Target, a YdhG-like domain-containing protein: MHMTVIDDYLAGYDGEHRRLMDQLRALIEQLAPQAEQAMAWGMPTYKVNGNLVHFAAGKRHVGFYPGADGVALVAERADAMGLKRSKGAIQFPLDRPLPVELVTEVVRFRLEQQLAKRR

Starting binder, a nanobody numbered sequentially along its chain: EVQLLESGGGEVQPGGSLRLSCAASGFTLSDYWMHWYRQAPGKQREWVSTIFDSGITGYASSVKGRFTISRDNAKNTLYLQMSSLRAEDTAVYYCAKLGRNRRTRRLQMYWGQGTLVTVKP

Backbone model:
Amino acid sequence: MHMTVIDDYLAGYDGEHRRLMDQLRALIEQLAPQAEQAMAWGMPTYKVNGNLVHFAAGKRHVGFYPGADGVALVAERADAMGLKRSKGAIQFPLDRPLPVELVTEVVRFRLEQQLAKRR
Amino acid sequence: EVQLLESGGGEVQPGGSLRLSCAASGFTLSDYWMHWYRQAPGKQREWVSTIFDSGITGYASSVKGRFTISRDNAKNTLYLQMSSLRAEDTAVYYCAKLGRNRRTRRLQMYWGQGTLVTVKP
Repeated sequence: MHMTVIDDYLAGYDGEHRRLMDQLRALIEQLAPQAEQAMAWGMPTYKVNGNLVHFAAGKRHVGFYPGADGVALVAERADAMGLKRSKGAIQFPLDRPLPVELVTEVVRFRLEQQLAKRR
Repeated sequence: EVQLLESGGGEVQPGGSLRLSCAASGFTLSDYWMHWYRQAPGKQREWVSTIFDSGITGYASSVKGRFTISRDNAKNTLYLQMSSLRAEDTAVYYCAKLGRNRRTRRLQMYWGQGTLVTVKP
């Protein structure tokens, strides 16, 4: 019964946007169950000692925002998969499955970075 | 148990090369994600490169094309081959892994002592 701000955001989406974002949410929450959920810059945001990752619906994609190091970690593989990216974001097209292994690696890596800050 | 010992730092001219080593003990290096980080004076520690347990590698944008992470599983040793060195590469370089503290059961980063790389003008 405990609704989160991310539940509220997702309620406004259906179709392929919703499908991909539900998959992203499920994966992030499995990998980082301790993360605080919030909204930042109008985006669903997960926090562990600061921002961990964000995601949001784009016009014809879902944007994933793990920060510059997270994008750089997987940049060559994202390019080989034909995923558009910028310094801090990777786009997931609506007509393809979520790249689960890539997302898992990025989220785990970002979690390691955030856990290291606690010291 | 877990120990990480970096070596290979030193002074080098711009455009030069160095190879850093990180000898690991207390665990099998190839079973873990291994990282290089660096910290320049007065700056935050920043990520440099990762080698996954699979052998796949990743690099920070600032070093891509100039640095190569690798490992020698027989020697349980991680490497960072640095080339085309620049003044901004001057830093203490650390190897790191995530591990579980036996007493607290918490995940934490284990760091080596670091090795200094100085790129002279």

All structures and binding outcomes here are computed predictions, not measurements.

## Trial 1: Thr50, Phe52 and Tyr59

In the binder's CDR2, Thr50 rests against target Leu73, Phe52 against target Leu73 and Glu105, and Tyr59 grazes target Ala72. Is it worth putting valine in place of Thr50, arginine in place of Phe52 and phenylalanine in place of Tyr59?

Result: Probably not; binding is predicted to fall sharply, and no reliable complex emerges. Arginine may be a poor partner for the nonpolar Leu73, but the mutations are not tested separately. The starting design remains the template, the best design so far, on which the next trial builds.

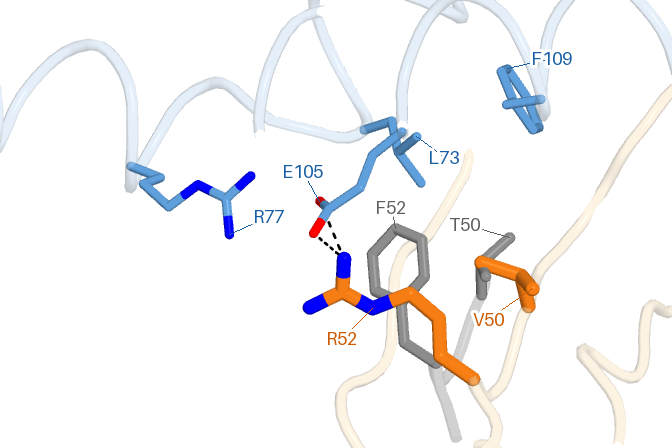
Arginine in place of Phe52 and valine in place of Thr50 near target Leu73 and Glu105, with old side chains gray, new ones orange and target residues blue. Throughout, dashed lines are the polar contacts of just the one model drawn; the text goes by what most predictions agree on, which may be fewer bonds.

## Trial 2: His35, Ile56 and Thr57

Binder His35 lies against target Phe109 and hydrogen-bonds to target Glu112, while Ile56 meets target Arg77 and Thr57 brushes target Leu73. How is binding affected by arginine in place of His35, glutamine in place of Ile56 and methionine in place of Thr57?

Result: Very negatively, in the prediction. The binder has no dependable placement. A long arginine may not fit where the compact histidine ring sits, though either other mutation could contribute.

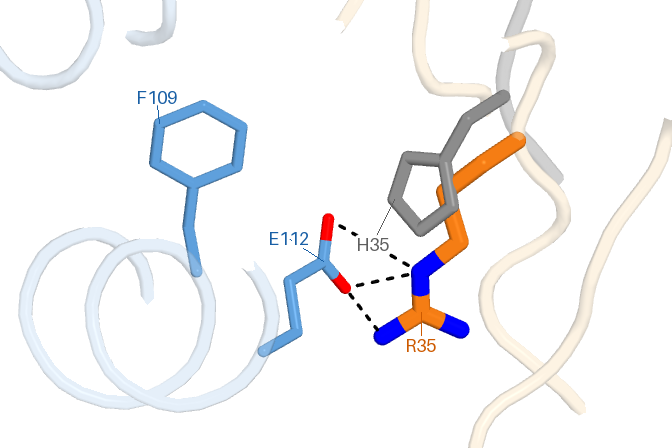
Arginine in place of His35, with target Phe109 and Glu112.

## Trial 3: Met109

Met109, in the binder's CDR3, sits against target Ala116. In the computational model, does tyrosine in place of Met109 tighten or loosen the complex?

Result: It loosens the modelled complex greatly, leaving no trustworthy arrangement. Flexible methionine can adapt to the helix surface around Ala116, where a broad, rigid ring probably cannot.

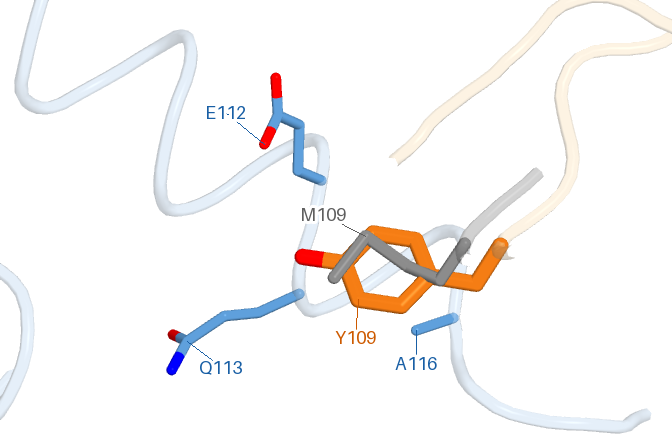
Tyrosine in place of Met109, with target Glu112, Gln113 and Ala116.

## Trial 4: Phe52

The ring of binder Phe52 contacts target Leu73 and Glu105. What is tyrosine in place of Phe52 likely to do to binding?

Result: Likely diminish it, with a large predicted loss. The binder's position becomes uncertain. Tyrosine adds only a hydroxyl, which suggests that this site lacks either the room or a suitable hydrogen-bond partner for it.

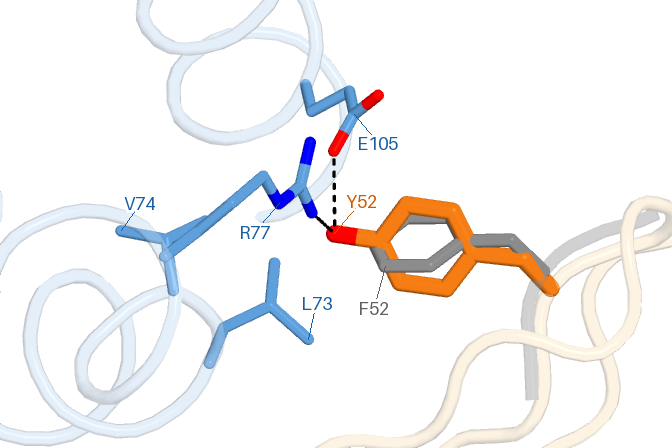
Tyrosine in place of Phe52, with target Leu73, Val74, Arg77 and Glu105.

## Trial 5: His35 and Phe52

Binder His35 engages target Phe109 and Glu112, and Phe52 covers target Leu73 and Glu105. Imagine the template with alanine in place of His35 and isoleucine in place of Phe52. How would its affinity compare?

Result: Much lower predicted affinity than the template. No convincing complex forms. Both mutations trade a ring for something smaller, plausibly leaving gaps, and alanine cannot make histidine's hydrogen bond.

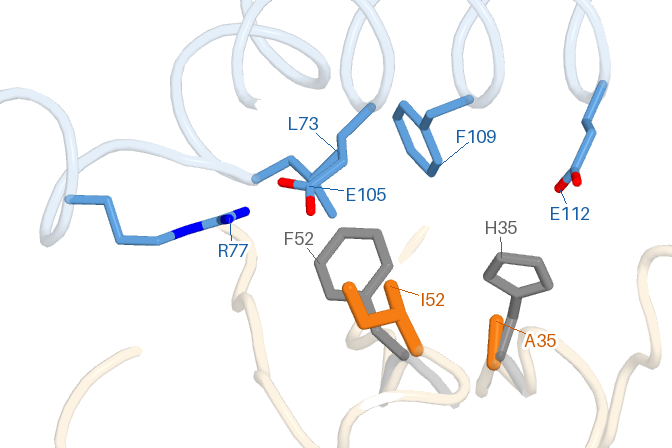
Isoleucine in place of Phe52 and alanine in place of His35, laid onto the template's pose near target Leu73, Glu105, Phe109 and Glu112.

## Trial 6: Gly99 and Leu107

In CDR3, Gly99 has no lasting contact with the target, and Leu107 just reaches target Leu115. Is it worth putting histidine in place of Gly99 and glutamine in place of Leu107?

Result: Probably, yes. A gain in binding is predicted, and this design becomes the template. The contacts do not explain it: His99 finds no steady partner, and Gln107 only skims Leu115. An effect on the loop's shape is possible.

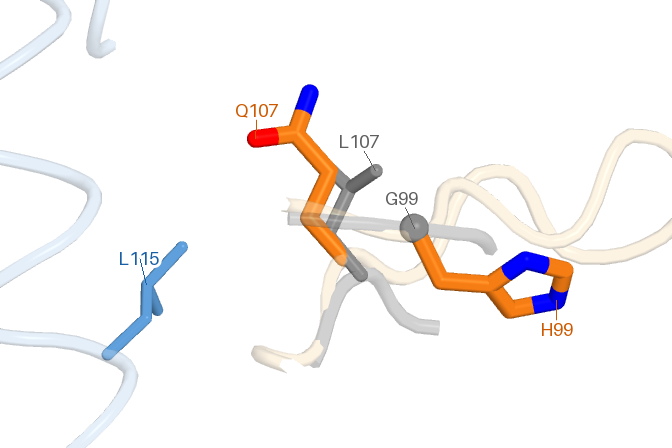
Glutamine in place of Leu107 and histidine in place of Gly99, with target Leu115.

## Trial 7: Trp33, Thr57 and Gly58

Trp33 in CDR1 spans target Glu105, Arg108 and Phe109, while binder Thr57 and Gly58 lightly touch target Leu73. How is binding affected by proline in place of Trp33 and leucine in place of both Thr57 and Gly58?

Result: Negatively, by a wide predicted margin. The binder finds no settled position. Proline removes a broad aromatic surface and may distort the backbone, although the leucines could also crowd the interface.

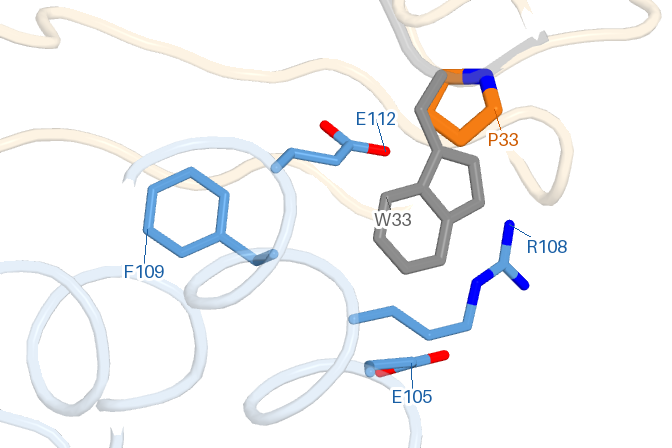
Proline in place of Trp33, laid onto the template's pose near target Glu105, Arg108 and Phe109.

## Trial 8: Phe52, Thr57 and Gln108

Binder Phe52 meets target Leu73 and Glu105, Thr57 grazes that leucine, and Gln108 leans on target Arg119. In the model, do histidine in place of Phe52, phenylalanine in place of Thr57 and tyrosine in place of Gln108 tighten or loosen the complex?

Result: They loosen the modelled complex severely, and no new contacts can be trusted. A more polar ring at position 52 may again be the problem, but the two added bulky side chains are also suspects.

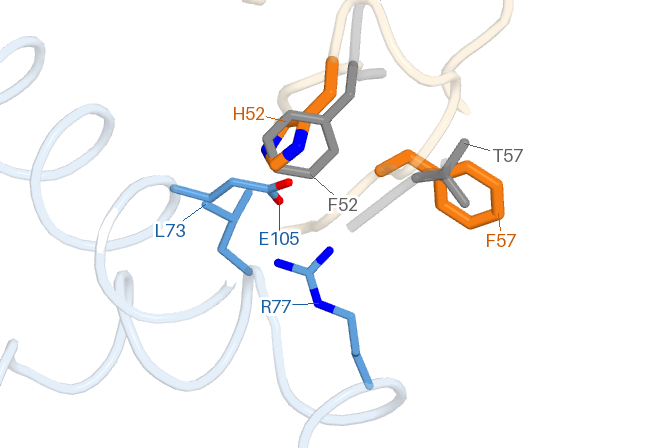
Histidine in place of Phe52 and phenylalanine in place of Thr57, with target Leu73, Arg77 and Glu105.

## Trial 9: Trp33, Phe52 and His99

Binder Trp33 and Phe52 together cover target Leu73, Glu105, Arg108 and Phe109, while binder His99 has no regular partner. What are leucine in place of both Trp33 and Phe52, and glycine in place of His99, likely to do to binding?

Result: Likely diminish it; the predicted drop is steep, with no credible docking. Leucine stays hydrophobic but probably cannot fill the space of these flat rings. Restoring Gly99 may also matter.

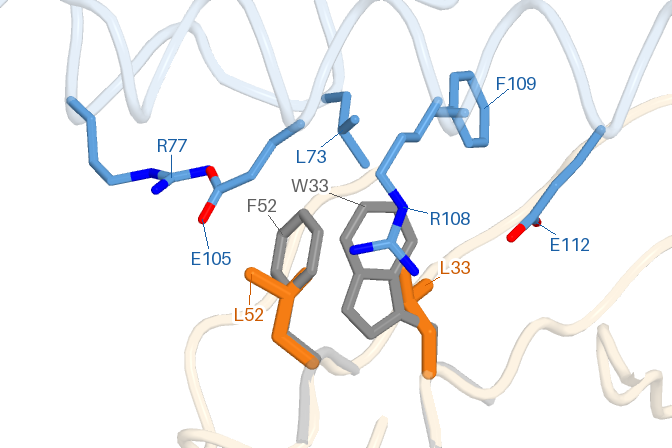
Leucine in place of Trp33 and Phe52, laid onto the template's pose near target Leu73, Glu105, Arg108 and Phe109.

## Trial 10: Arg100

Arg100 in CDR3 makes no persistent contact with the target. Imagine a binder that differs from the template only by tyrosine in place of Arg100. How would its affinity compare?

Result: Far lower predicted affinity, and no well-defined complex. Lost contacts cannot explain this, so the effect may run through the loop's conformation.

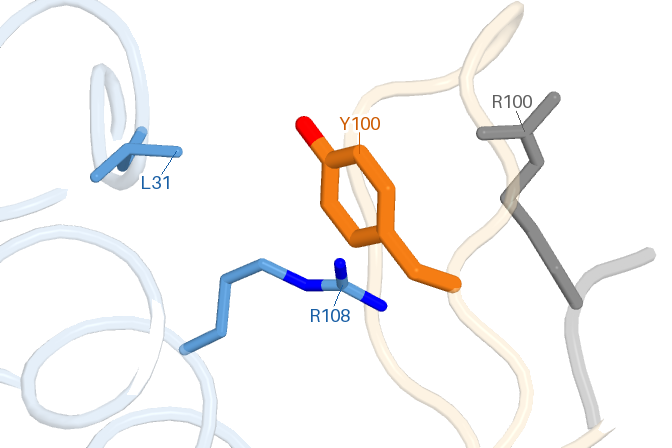
Tyrosine in place of Arg100, laid onto the template's pose with target Leu31 and Arg108.

## Trial 11: Ile56

Ile56 in CDR2 lies alongside target Arg77. Is arginine in place of Ile56 worth it?

Result: Probably, yes. Binding is predicted to improve, and the mutation joins the template. Arg56 still rests against Arg77 and adds a salt bridge to target Glu105. That attraction appears to outweigh the cost of bringing two positive charges close together.

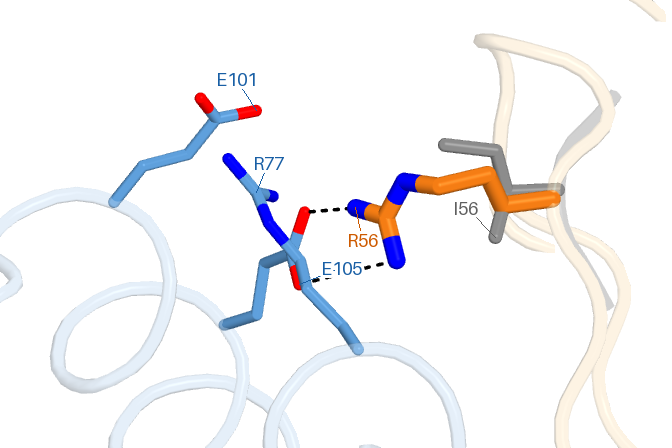
Arginine in place of Ile56, with target Arg77, Glu101 and Glu105.

## Trial 12: Met109

Binder Met109 still presses on target Ala116. How is binding affected by leucine in place of Met109?

Result: It isn't, really. Predicted binding is about the same, so the template keeps methionine. Leu109 makes only glancing contact with target Glu112 and Ala116. A nonpolar side chain of similar size seems acceptable where the larger tyrosine is not.

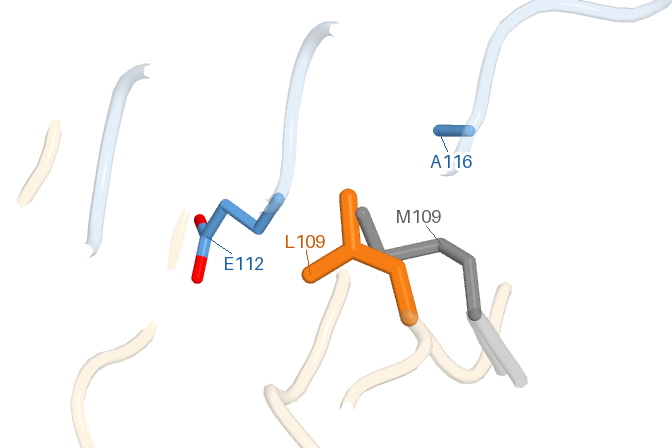
Leucine in place of Met109, with target Glu112 and Ala116.

## Trial 13: Arg100, Arg102 and Met109

In CDR3, neither Arg100 nor Arg102 holds steadily to the target, and Met109 contacts target Ala116. In the model, do tyrosine in place of Arg100, threonine in place of Arg102 and valine in place of Met109 tighten or loosen the complex?

Result: They tighten the modelled complex, and all three enter the template. Tyr100 nestles against target Leu111, Glu112 and Leu115, with a hydrogen bond to target Gln34 and a backbone hydrogen bond to Glu112. Thr102 brushes target Leu31, and Val109 keeps the Ala116 contact. Elsewhere, binder Tyr37 gains a hydrogen bond to target Gln113, while Glu112 loses its hydrogen bond with binder His35 and its close contact with binder Leu98.

The same tyrosine fares badly alone in trial 10, so its value seems to depend on context. The accompanying mutations, or Arg56 acquired since, may let it reach this site.

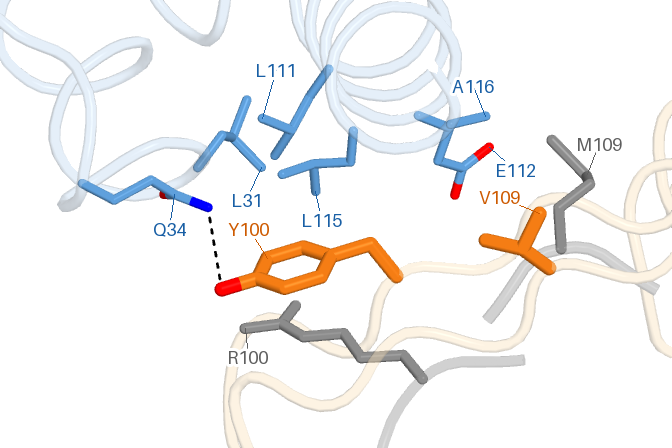
Tyrosine in place of Arg100 and valine in place of Met109, with target Gln34, Leu111, Glu112, Leu115 and Ala116.

## Trial 14: Leu98

Leu98 in CDR3 now only skims target Glu112 and Ala116. What is aspartate in place of Leu98 likely to do to binding?

Result: Likely diminish it, and heavily, according to the prediction. The binder docks differently, with Asp98 forming a salt bridge to target Arg108. A negative charge near Glu112 may disfavor the earlier arrangement, a cost that the new salt bridge apparently cannot repay.

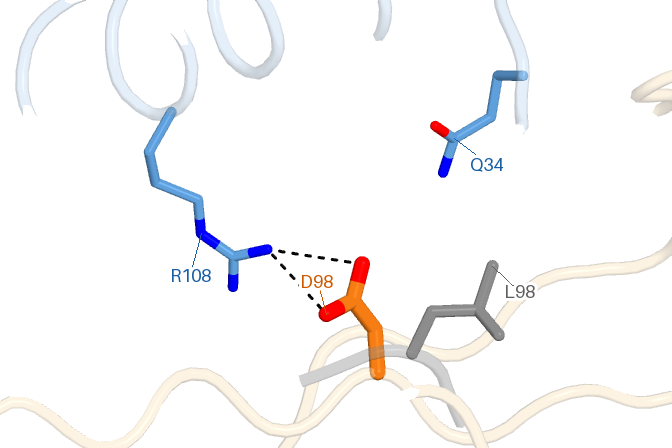
Aspartate in place of Leu98, with the template laid onto the new pose near target Gln34 and Arg108.

## Trial 15: Gly58

Gly58 in CDR2 lies just within reach of target Ala72 and Leu73. Imagine the template changed only by glutamate in place of Gly58. How would its affinity compare?

Result: Much lower affinity is expected, and the binder cannot be placed reliably. Glycine probably lets the target helix come close, leaving little room for a long, charged side chain. Repulsion from target Glu76 could add to the cost.

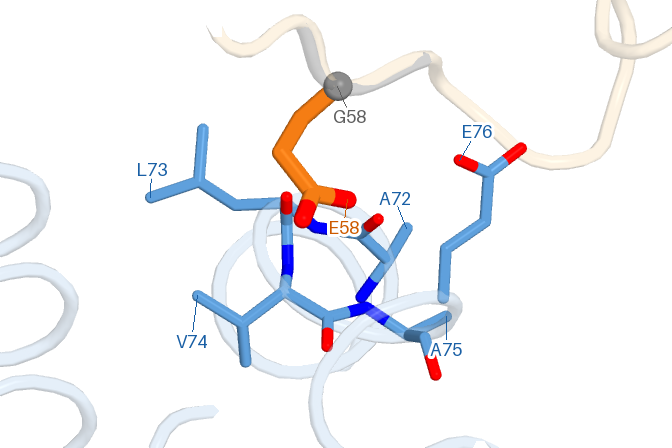
Glutamate in place of Gly58, laid onto the template's pose near target Ala72, Leu73 and Glu76.

## Trial 16: Gly58 and Tyr100

Binder Gly58 borders target Ala72 and Leu73, while Tyr100 engages target Gln34, Leu111, Glu112 and Leu115. Is phenylalanine in place of both Gly58 and Tyr100 worth it?

Result: Probably not; binding is predicted to fall a long way. The binder shifts to another pose, in which neither phenylalanine keeps hold of the target. Crowding at position 58 could be responsible, as could losing the tyrosine hydroxyl, the likely partner of Gln34.

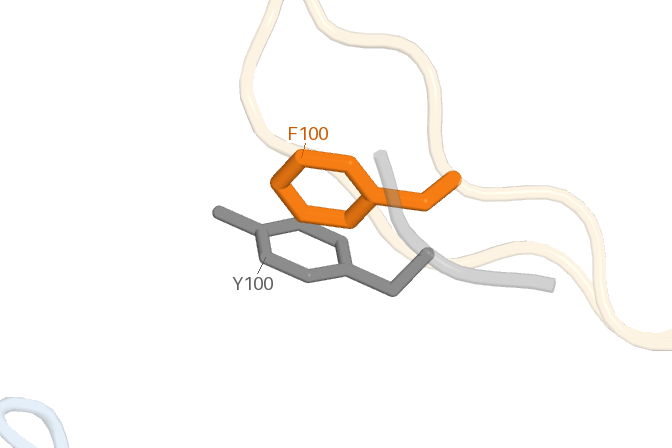
Phenylalanine in place of Tyr100, with the template laid onto the new pose and no target residue close enough to draw.

## Trial 17: Gly58 and Gln108

Binder Gly58 grazes target Ala72 and Leu73, and binder Gln108 now has no stable target contact. How is binding affected by glutamate in place of Gly58 and threonine in place of Gln108?

Result: Negatively, with a large predicted loss and no clear binding arrangement, so the template stands. Glutamate alone does similar harm in trial 15, making it the likely cause, and threonine offers no rescue.

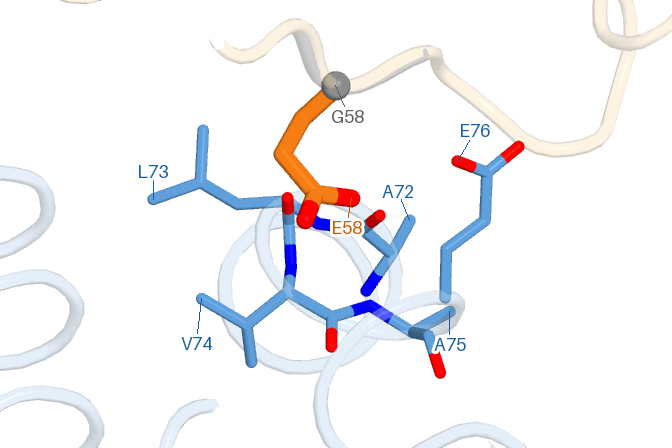
Glutamate in place of Gly58, overlaid on the template's pose beside target Ala72, Leu73 and Glu76.

## What this target wants from a binder

The best design comes from trial 13 and is predicted to bind far better than the start. It carries Arg56, His99, Tyr100, Thr102, Gln107 and Val109.

Final binder: EVQLLESGGGEVQPGGSLRLSCAASGFTLSDYWMHWYRQAPGKQREWVSTIFDSGRTGYASSVKGRFTISRDNAKNTLYLQMSSLRAEDTAVYYCAKLHYNTRTRRQQVYWGQGTLVTVKP

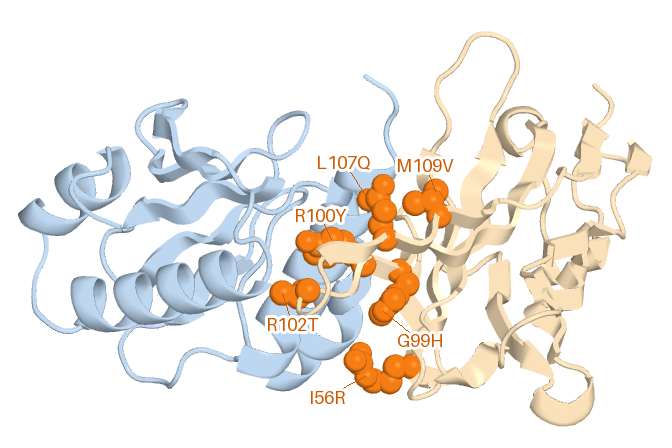
The whole final complex, with the target pale blue, the binder pale orange and side chains that differ from the start as orange spheres.

The predictions favor an aromatic core over the target helices bearing Leu73, Glu105 and Phe109. Binder Trp33, His35, Phe52 and the framework's Trp47 supply it, helped by Thr50. The evidence is clearest for Phe52, where even an added hydroxyl is costly. Trp33, His35 and Thr50 are changed only in combinations, and Trp47 is untested.

Around that core, they favor positive side chains that reach target glutamates: Arg56 pairs with Glu105, and the unchanged Lys64 with Glu76. In CDR3, they favor Tyr100 against target Gln34, Leu111, Glu112 and Leu115, in the company of Thr102 and Val109. Binder position 109 suits a modest nonpolar side chain facing target Ala116.

The predictions argue against replacing the core rings, putting tyrosine at binder position 109 or placing aspartate at 98. They also favor keeping Gly58, since every design with a larger residue there fares much worse: a position that makes little contact is not necessarily free to change.